# Mutational analysis of a nanobody against a Bacteroides Fic family protein

The target is a Fic family protein from Bacteroides, or possibly one domain of it.

Target sequence: MVEKEHLSTTQVENLIAVIGENTYSVTEMMEKLQLNNRRYFTKEYLKIAVTEGQVEPIYPESPNHPRQKYRLTDKGKGLLQ

Starting nanobody sequence: QVKLEESGGGLVQAGGSLRLSCAASERTVSKYAMAWFRQAPGAEREFVAVINWNGGLTYYADSVKGRFTISRDNAKVTVYLQMNNLKREDTAVYFCAVKNRDSLIARERKYLYWGQGTQVTVSS

No binding measurements enter this account; every structure and effect is a computed prediction.

## CDR3 and the target helices around E13 and L79

Trial 1 combines N54D, L104A and R107S (numbered sequentially along the chain) and is flagged for a predicted loss of affinity against the reference, the best design so far and initially the starting nanobody. In CDR3, L104 rests on target A17 and forms a backbone hydrogen bond with target N14. N54, in CDR2, only grazes target Q34, as R107 does target L79 and Q81. The variant has no reliable pose. Shortening L104 plausibly costs hydrophobic packing, although its effect is not isolated.

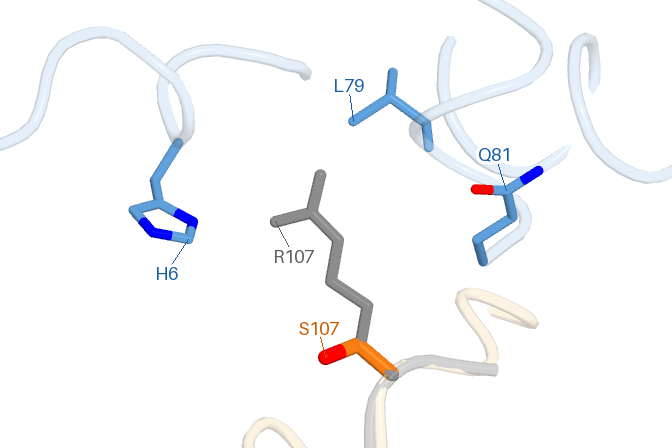
R107S, overlaid on the reference pose, with the old side chain gray, the new one orange and target H6, L79 and Q81 blue. In every panel, a dashed line is a polar contact in that particular model; the discussion ignores those that don't recur across predictions.

Introducing I105S, R107W and K110N in trial 2 gives a decline in predicted binding. Binder I105 lies against target E13 and L79, whereas R107 and K110 make only glancing contacts, the latter with target H6. The variant cannot be placed with confidence. A small, polar serine may leave the space beside L79 unfilled, though the other mutations could also contribute.

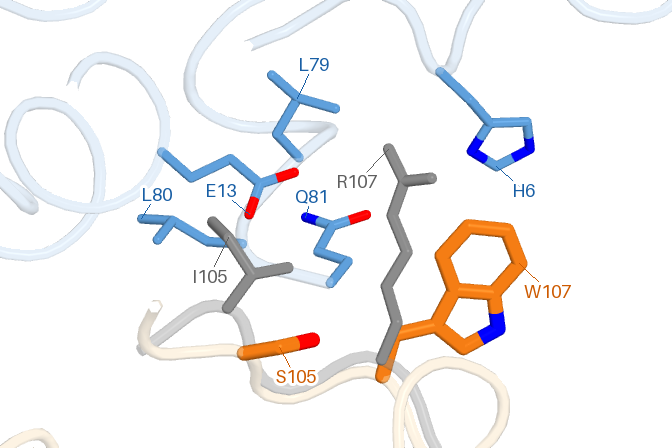
R107W and I105S, overlaid on the reference pose, with target H6, E13, L79, L80 and Q81.

Checked in silico, S103I with A106Y looks like a downgrade in trial 3. Binder S103 hydrogen-bonds to target E13, while A106 has no stable partner. Isoleucine lacks the hydroxyl for such a bond, and both mutations add bulk to CDR3. Either effect might explain why no dependable pose emerges.

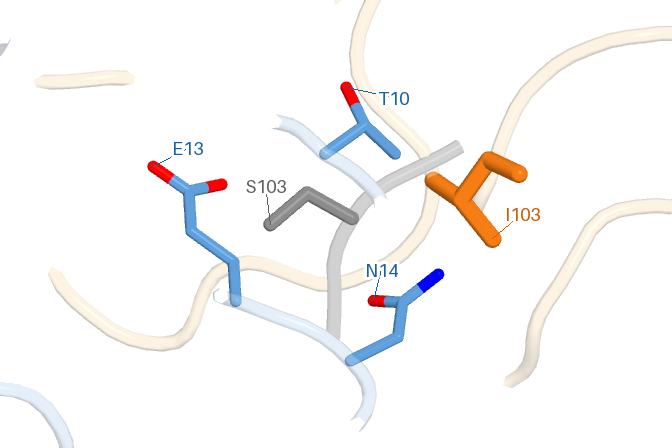
S103I, overlaid on the reference pose, with target T10, E13 and N14.

Trial 4, pairing R101E with A106V, is flagged for a predicted affinity loss. Binder R101 forms a salt bridge with target E13 and a hydrogen bond with target T10, whereas A106 has no steady contact to lose. The variant's pose is uncertain, but the charge reversal would be expected to turn attraction to E13 into repulsion.

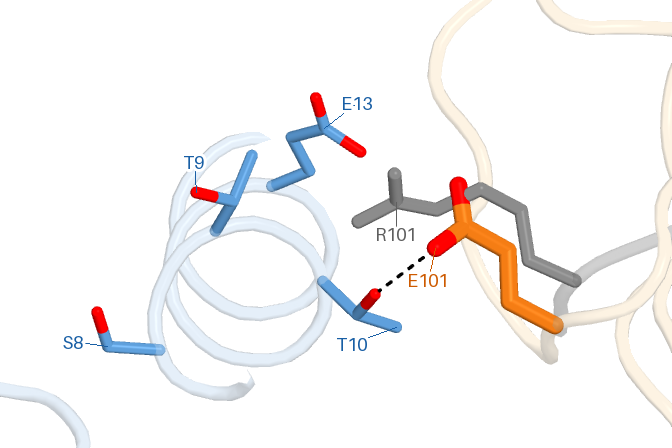
R101E with target S8, T9, T10 and E13.

Introducing R101E alone in trial 5 also lowers predicted binding. Again no convincing complex forms, so the loss does not require A106V. The inference is that this part of the target favors a positive partner for its glutamate.

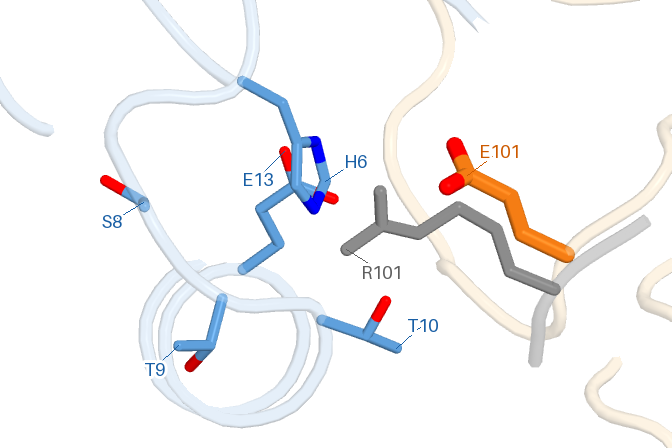
R101E with target H6, S8, T9, T10 and E13.

## CDR2 and the flanks of CDR3

When modelled in trial 6, L57R appears to weaken binding. This CDR2 leucine sits on a hydrophobic patch formed by target V18 and L33, and the arginine variant finds no well-defined position. The patch probably offers too little to compensate a charged group for leaving water.

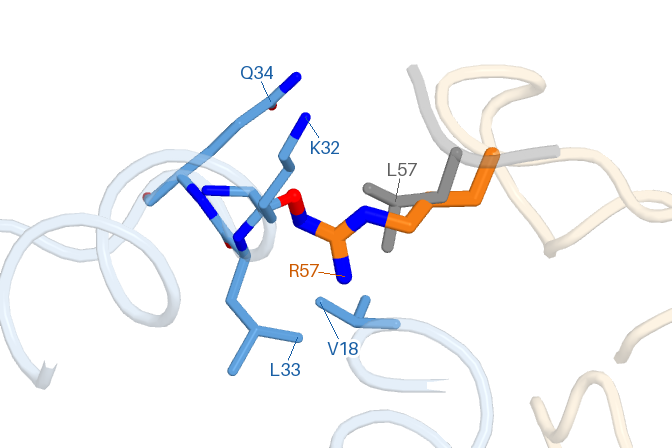
L57R with target V18, K32, L33 and Q34.

In trial 7, R109E registers as making little difference to predicted affinity. Binder R109, in CDR3, has no persistent target contact, and the glutamate merely brushes target Q81. Nearby, binder R107 gains packing against target L79 and a hydrogen bond to the Q81 backbone, without evident benefit. The mutation is not retained.

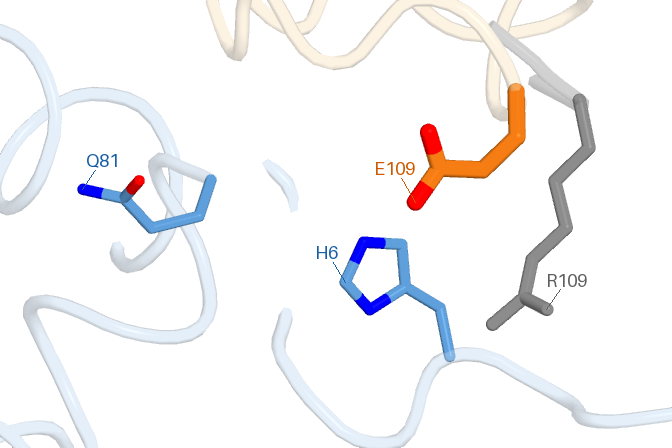
R109E with target H6 and Q81.

Introducing G56K, Y59E and S103T in trial 8 produces a decline in computed binding. In CDR2, G56 lightly touches target Q34, and Y59 skims target A17 and L80. The variant lacks a trustworthy pose. Threonine keeps a hydroxyl that could bond to target E13, but its methyl group may crowd the site; alternatively, glutamate at 59 may suit its nonpolar neighbors poorly. The trial cannot separate the three mutations.

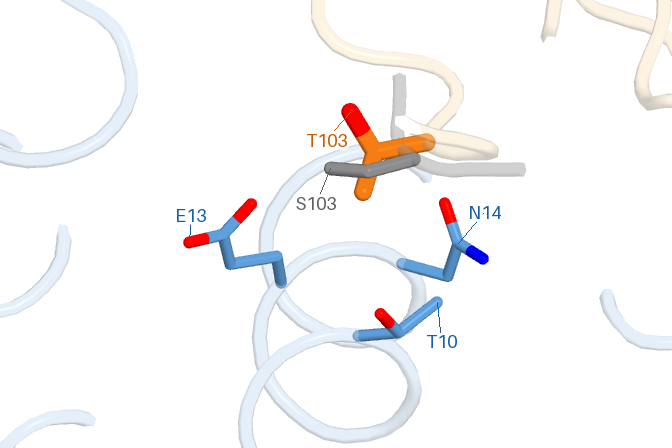
S103T with target T10, E13 and N14.

Checked computationally, R101K with K110L looks like an upgrade in trial 9. Binder K101 preserves the salt bridge with target E13, packs against target T10 instead of hydrogen-bonding to it, and bonds to the backbone of target S8. Position 110 trades a faint contact with target H6 for one with L7. Lysine may fit this corner better while keeping the charge, although L110 could share the credit. Both mutations pass into the new reference.

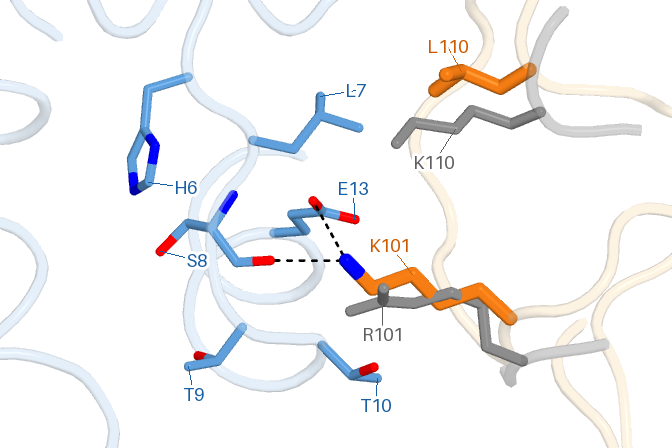
R101K and K110L with target H6, L7, S8, T10 and E13.

## CDR3 and the target's C-terminal residues

Trial 10 flags A106N for a predicted gain in affinity. Where alanine scarcely reaches target L80, asparagine packs against L80 and Q81 and hydrogen-bonds to the Q81 backbone. Binder E108 also gains a backbone hydrogen bond with Q81, and binder L57 gains packing on target N14. The longer, polar side chain seems to engage an underused edge of the target, and the variant becomes the reference.

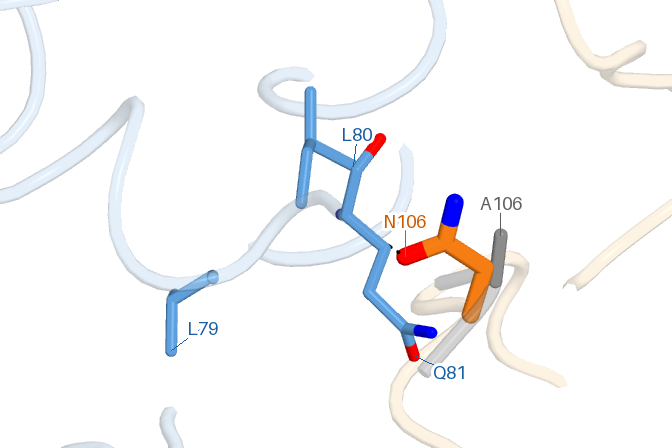
A106N with target L79, L80 and Q81.

Introducing L104N, N106S and R107M in trial 11 brings a steep decline in predicted binding. In the reference, L104 covers target A17, N106 holds target L80 and Q81, and R107 now lies on target L79 and forms a salt bridge with target E5. No credible pose remains. As in trial 1, losing the hydrophobic leucine is a reasonable suspect, but all three mutations alter contacting residues.

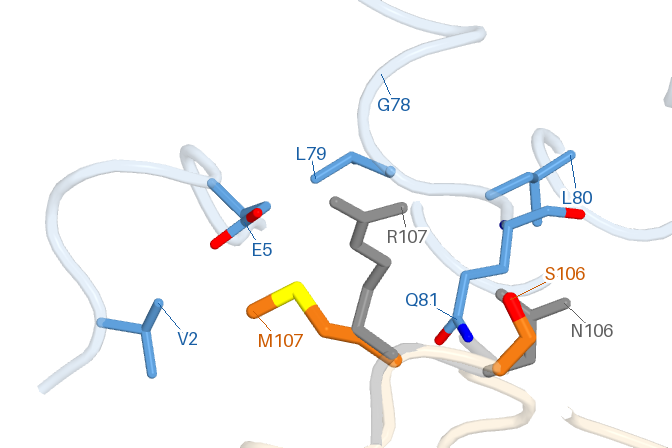
R107M and N106S, overlaid on the reference pose, with target E5, L79, L80 and Q81.

Evaluated in silico, G56R with R107E appears neutral in trial 12. Binder R56 keeps the backbone hydrogen bond with target Q34 and adds packing there. E107 gives up the contacts with target E5 and L79 and only grazes Q81, while binder E108 loses its bond to Q81. Gains and losses may cancel, or these contacts may matter little. The reference is unchanged.

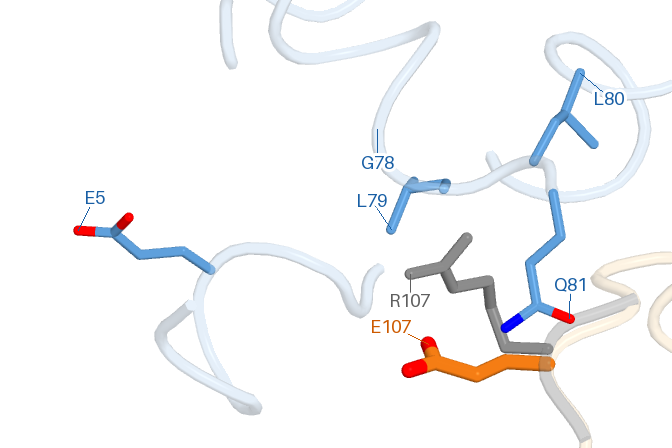
R107E with target E5, G78, L79, L80 and Q81.

Trial 13 combines I105L, N106P and R109E and is flagged for a large predicted gain in affinity. Binder L105 packs against target E13 and L79, as isoleucine does. P106 stays on target L80, but the hydrogen bonds from binder positions 106 and 108 to Q81 disappear. At 109, a salt bridge that the reference makes with target E5 gives way to slight contacts with V2 and E3. Binder L104 gains packing on target N14.

These contacts do not account for so large a gain. Proline may stiffen CDR3 in a favorable shape, or leucine may fit more closely; R109E alone is neutral in trial 7, though in a different background. All three mutations enter the reference.

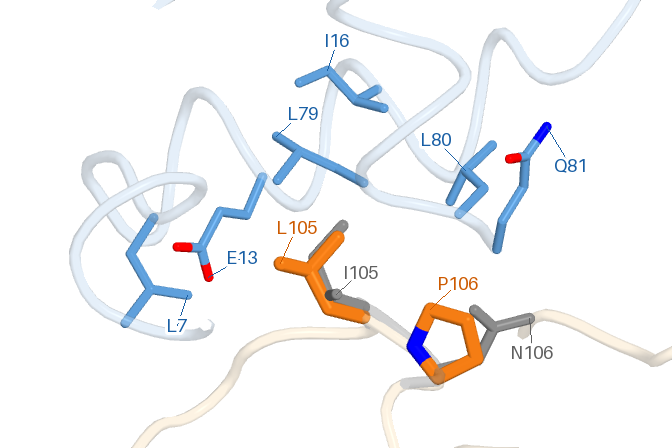
I105L and N106P with target L7, E13, I16, L79, L80 and Q81.

## The loops around target E13, N14 and A17

Introducing Y59I, D102E and P106G in trial 14 causes a large drop in predicted binding. Binder Y59, which now spans target A17 and L80, becomes an isoleucine on A17 and V18. E102 loses the backbone hydrogen bond that D102 makes with target N14, and G106 hardly reaches L80. Binder K101 also loses its contacts with target S8 and T10, and binder L57 exchanges target N14 for Q34, while R107 gains packing on L80. Such widespread changes suggest that the loops shift, perhaps helped by the flexibility of glycine.

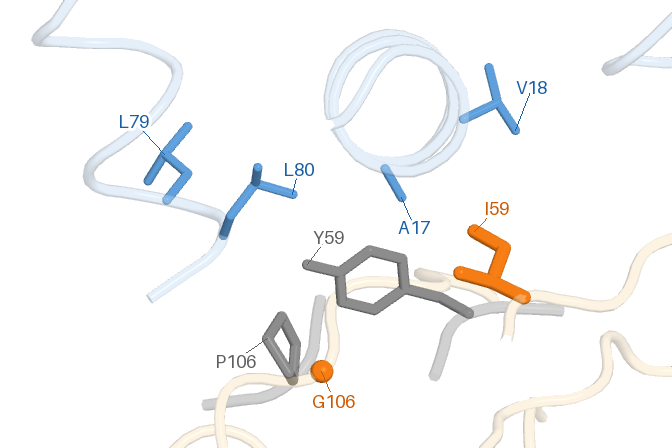
Y59I and P106G with target A17, V18, L79 and L80.

When modelled in trial 15, N100E leaves binding about the same. Neither side chain at this CDR3 position makes lasting contact with the target, which probably explains why a negative charge is tolerated here but not at neighboring 101. The reference stands.

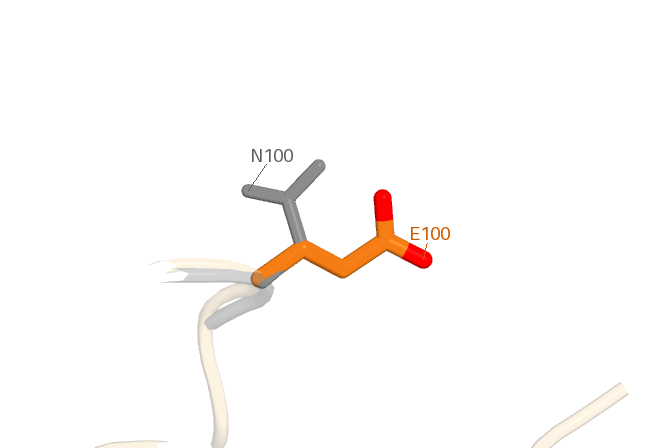
N100E, with no target residue near enough to be drawn.

Trial 16, pairing S103R with L105F, is flagged for a large predicted loss of affinity. Binder S103 both hydrogen-bonds to and packs against target E13, and L105 fits against target E13 and L79. The variant cannot be positioned reliably. Although arginine could in principle pair with E13, the space may be too tight for one or both larger side chains.

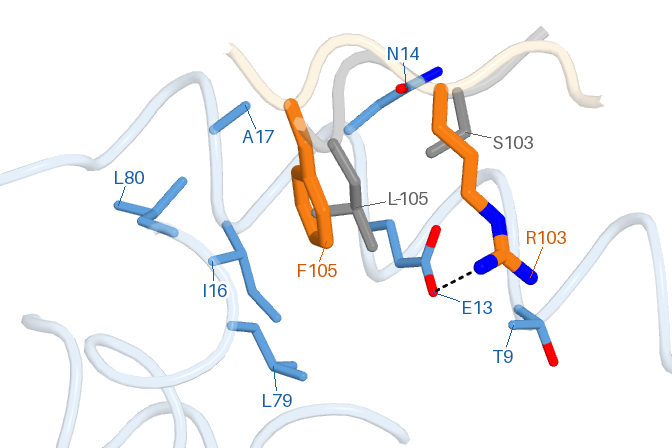
L105F and S103R with target E13, N14, I16, A17, L79 and L80.

## What the target favors

The best design overall is that of trial 13. It carries R101K, I105L, A106P, R109E and K110L relative to the start, has a confidently modelled interface and is predicted to bind far better.

Final nanobody sequence: QVKLEESGGGLVQAGGSLRLSCAASERTVSKYAMAWFRQAPGAEREFVAVINWNGGLTYYADSVKGRFTISRDNAKVTVYLQMNNLKREDTAVYFCAVKNKDSLLPREELYLYWGQGTQVTVSS

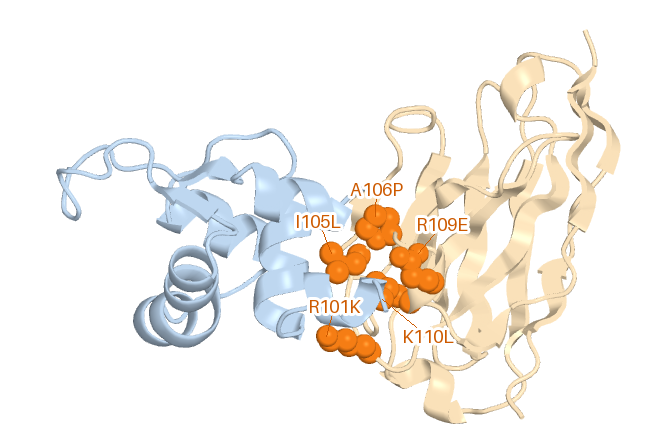
The whole final complex, with the target pale blue, the binder pale orange and side chains that differ from the start as orange spheres.

The predictions favor an interface carried by binder residues 101 to 106, reaching from target S8 and the helix bearing E13, N14 and A17 across to L79 and L80. Position 101 calls for a positive charge opposite E13, supplied by lysine in the best design. Beside it, D102 makes a backbone bond with N14, and the small hydroxyl of S103 serves E13. Aliphatic side chains suit 104 and 105, where leucines cover A17 and L79. At 106, asparagine improves on alanine, while proline against L80 belongs to the best combination.

CDR2 supports this core, with hydrophobic L57 on target N14 and L33, aromatic Y59 on target A17 and L80, and a backbone bond from G56 to target Q34. At the edge, binder L110 rests on target L7. Binder positions 56, 100, 107 and 109 accept changes of charge in at least one setting. Framework D62 remains near the like-charged target E21, a pairing that no trial probes.

The predictions argue most directly against glutamate at 101 and arginine at 57, each tested alone. On the weaker evidence of combined mutations, they also disfavor enlarging 103, placing small or polar residues at 104 or 105, putting an aromatic ring at 105, replacing Y59 or D102, and exchanging P106 for glycine.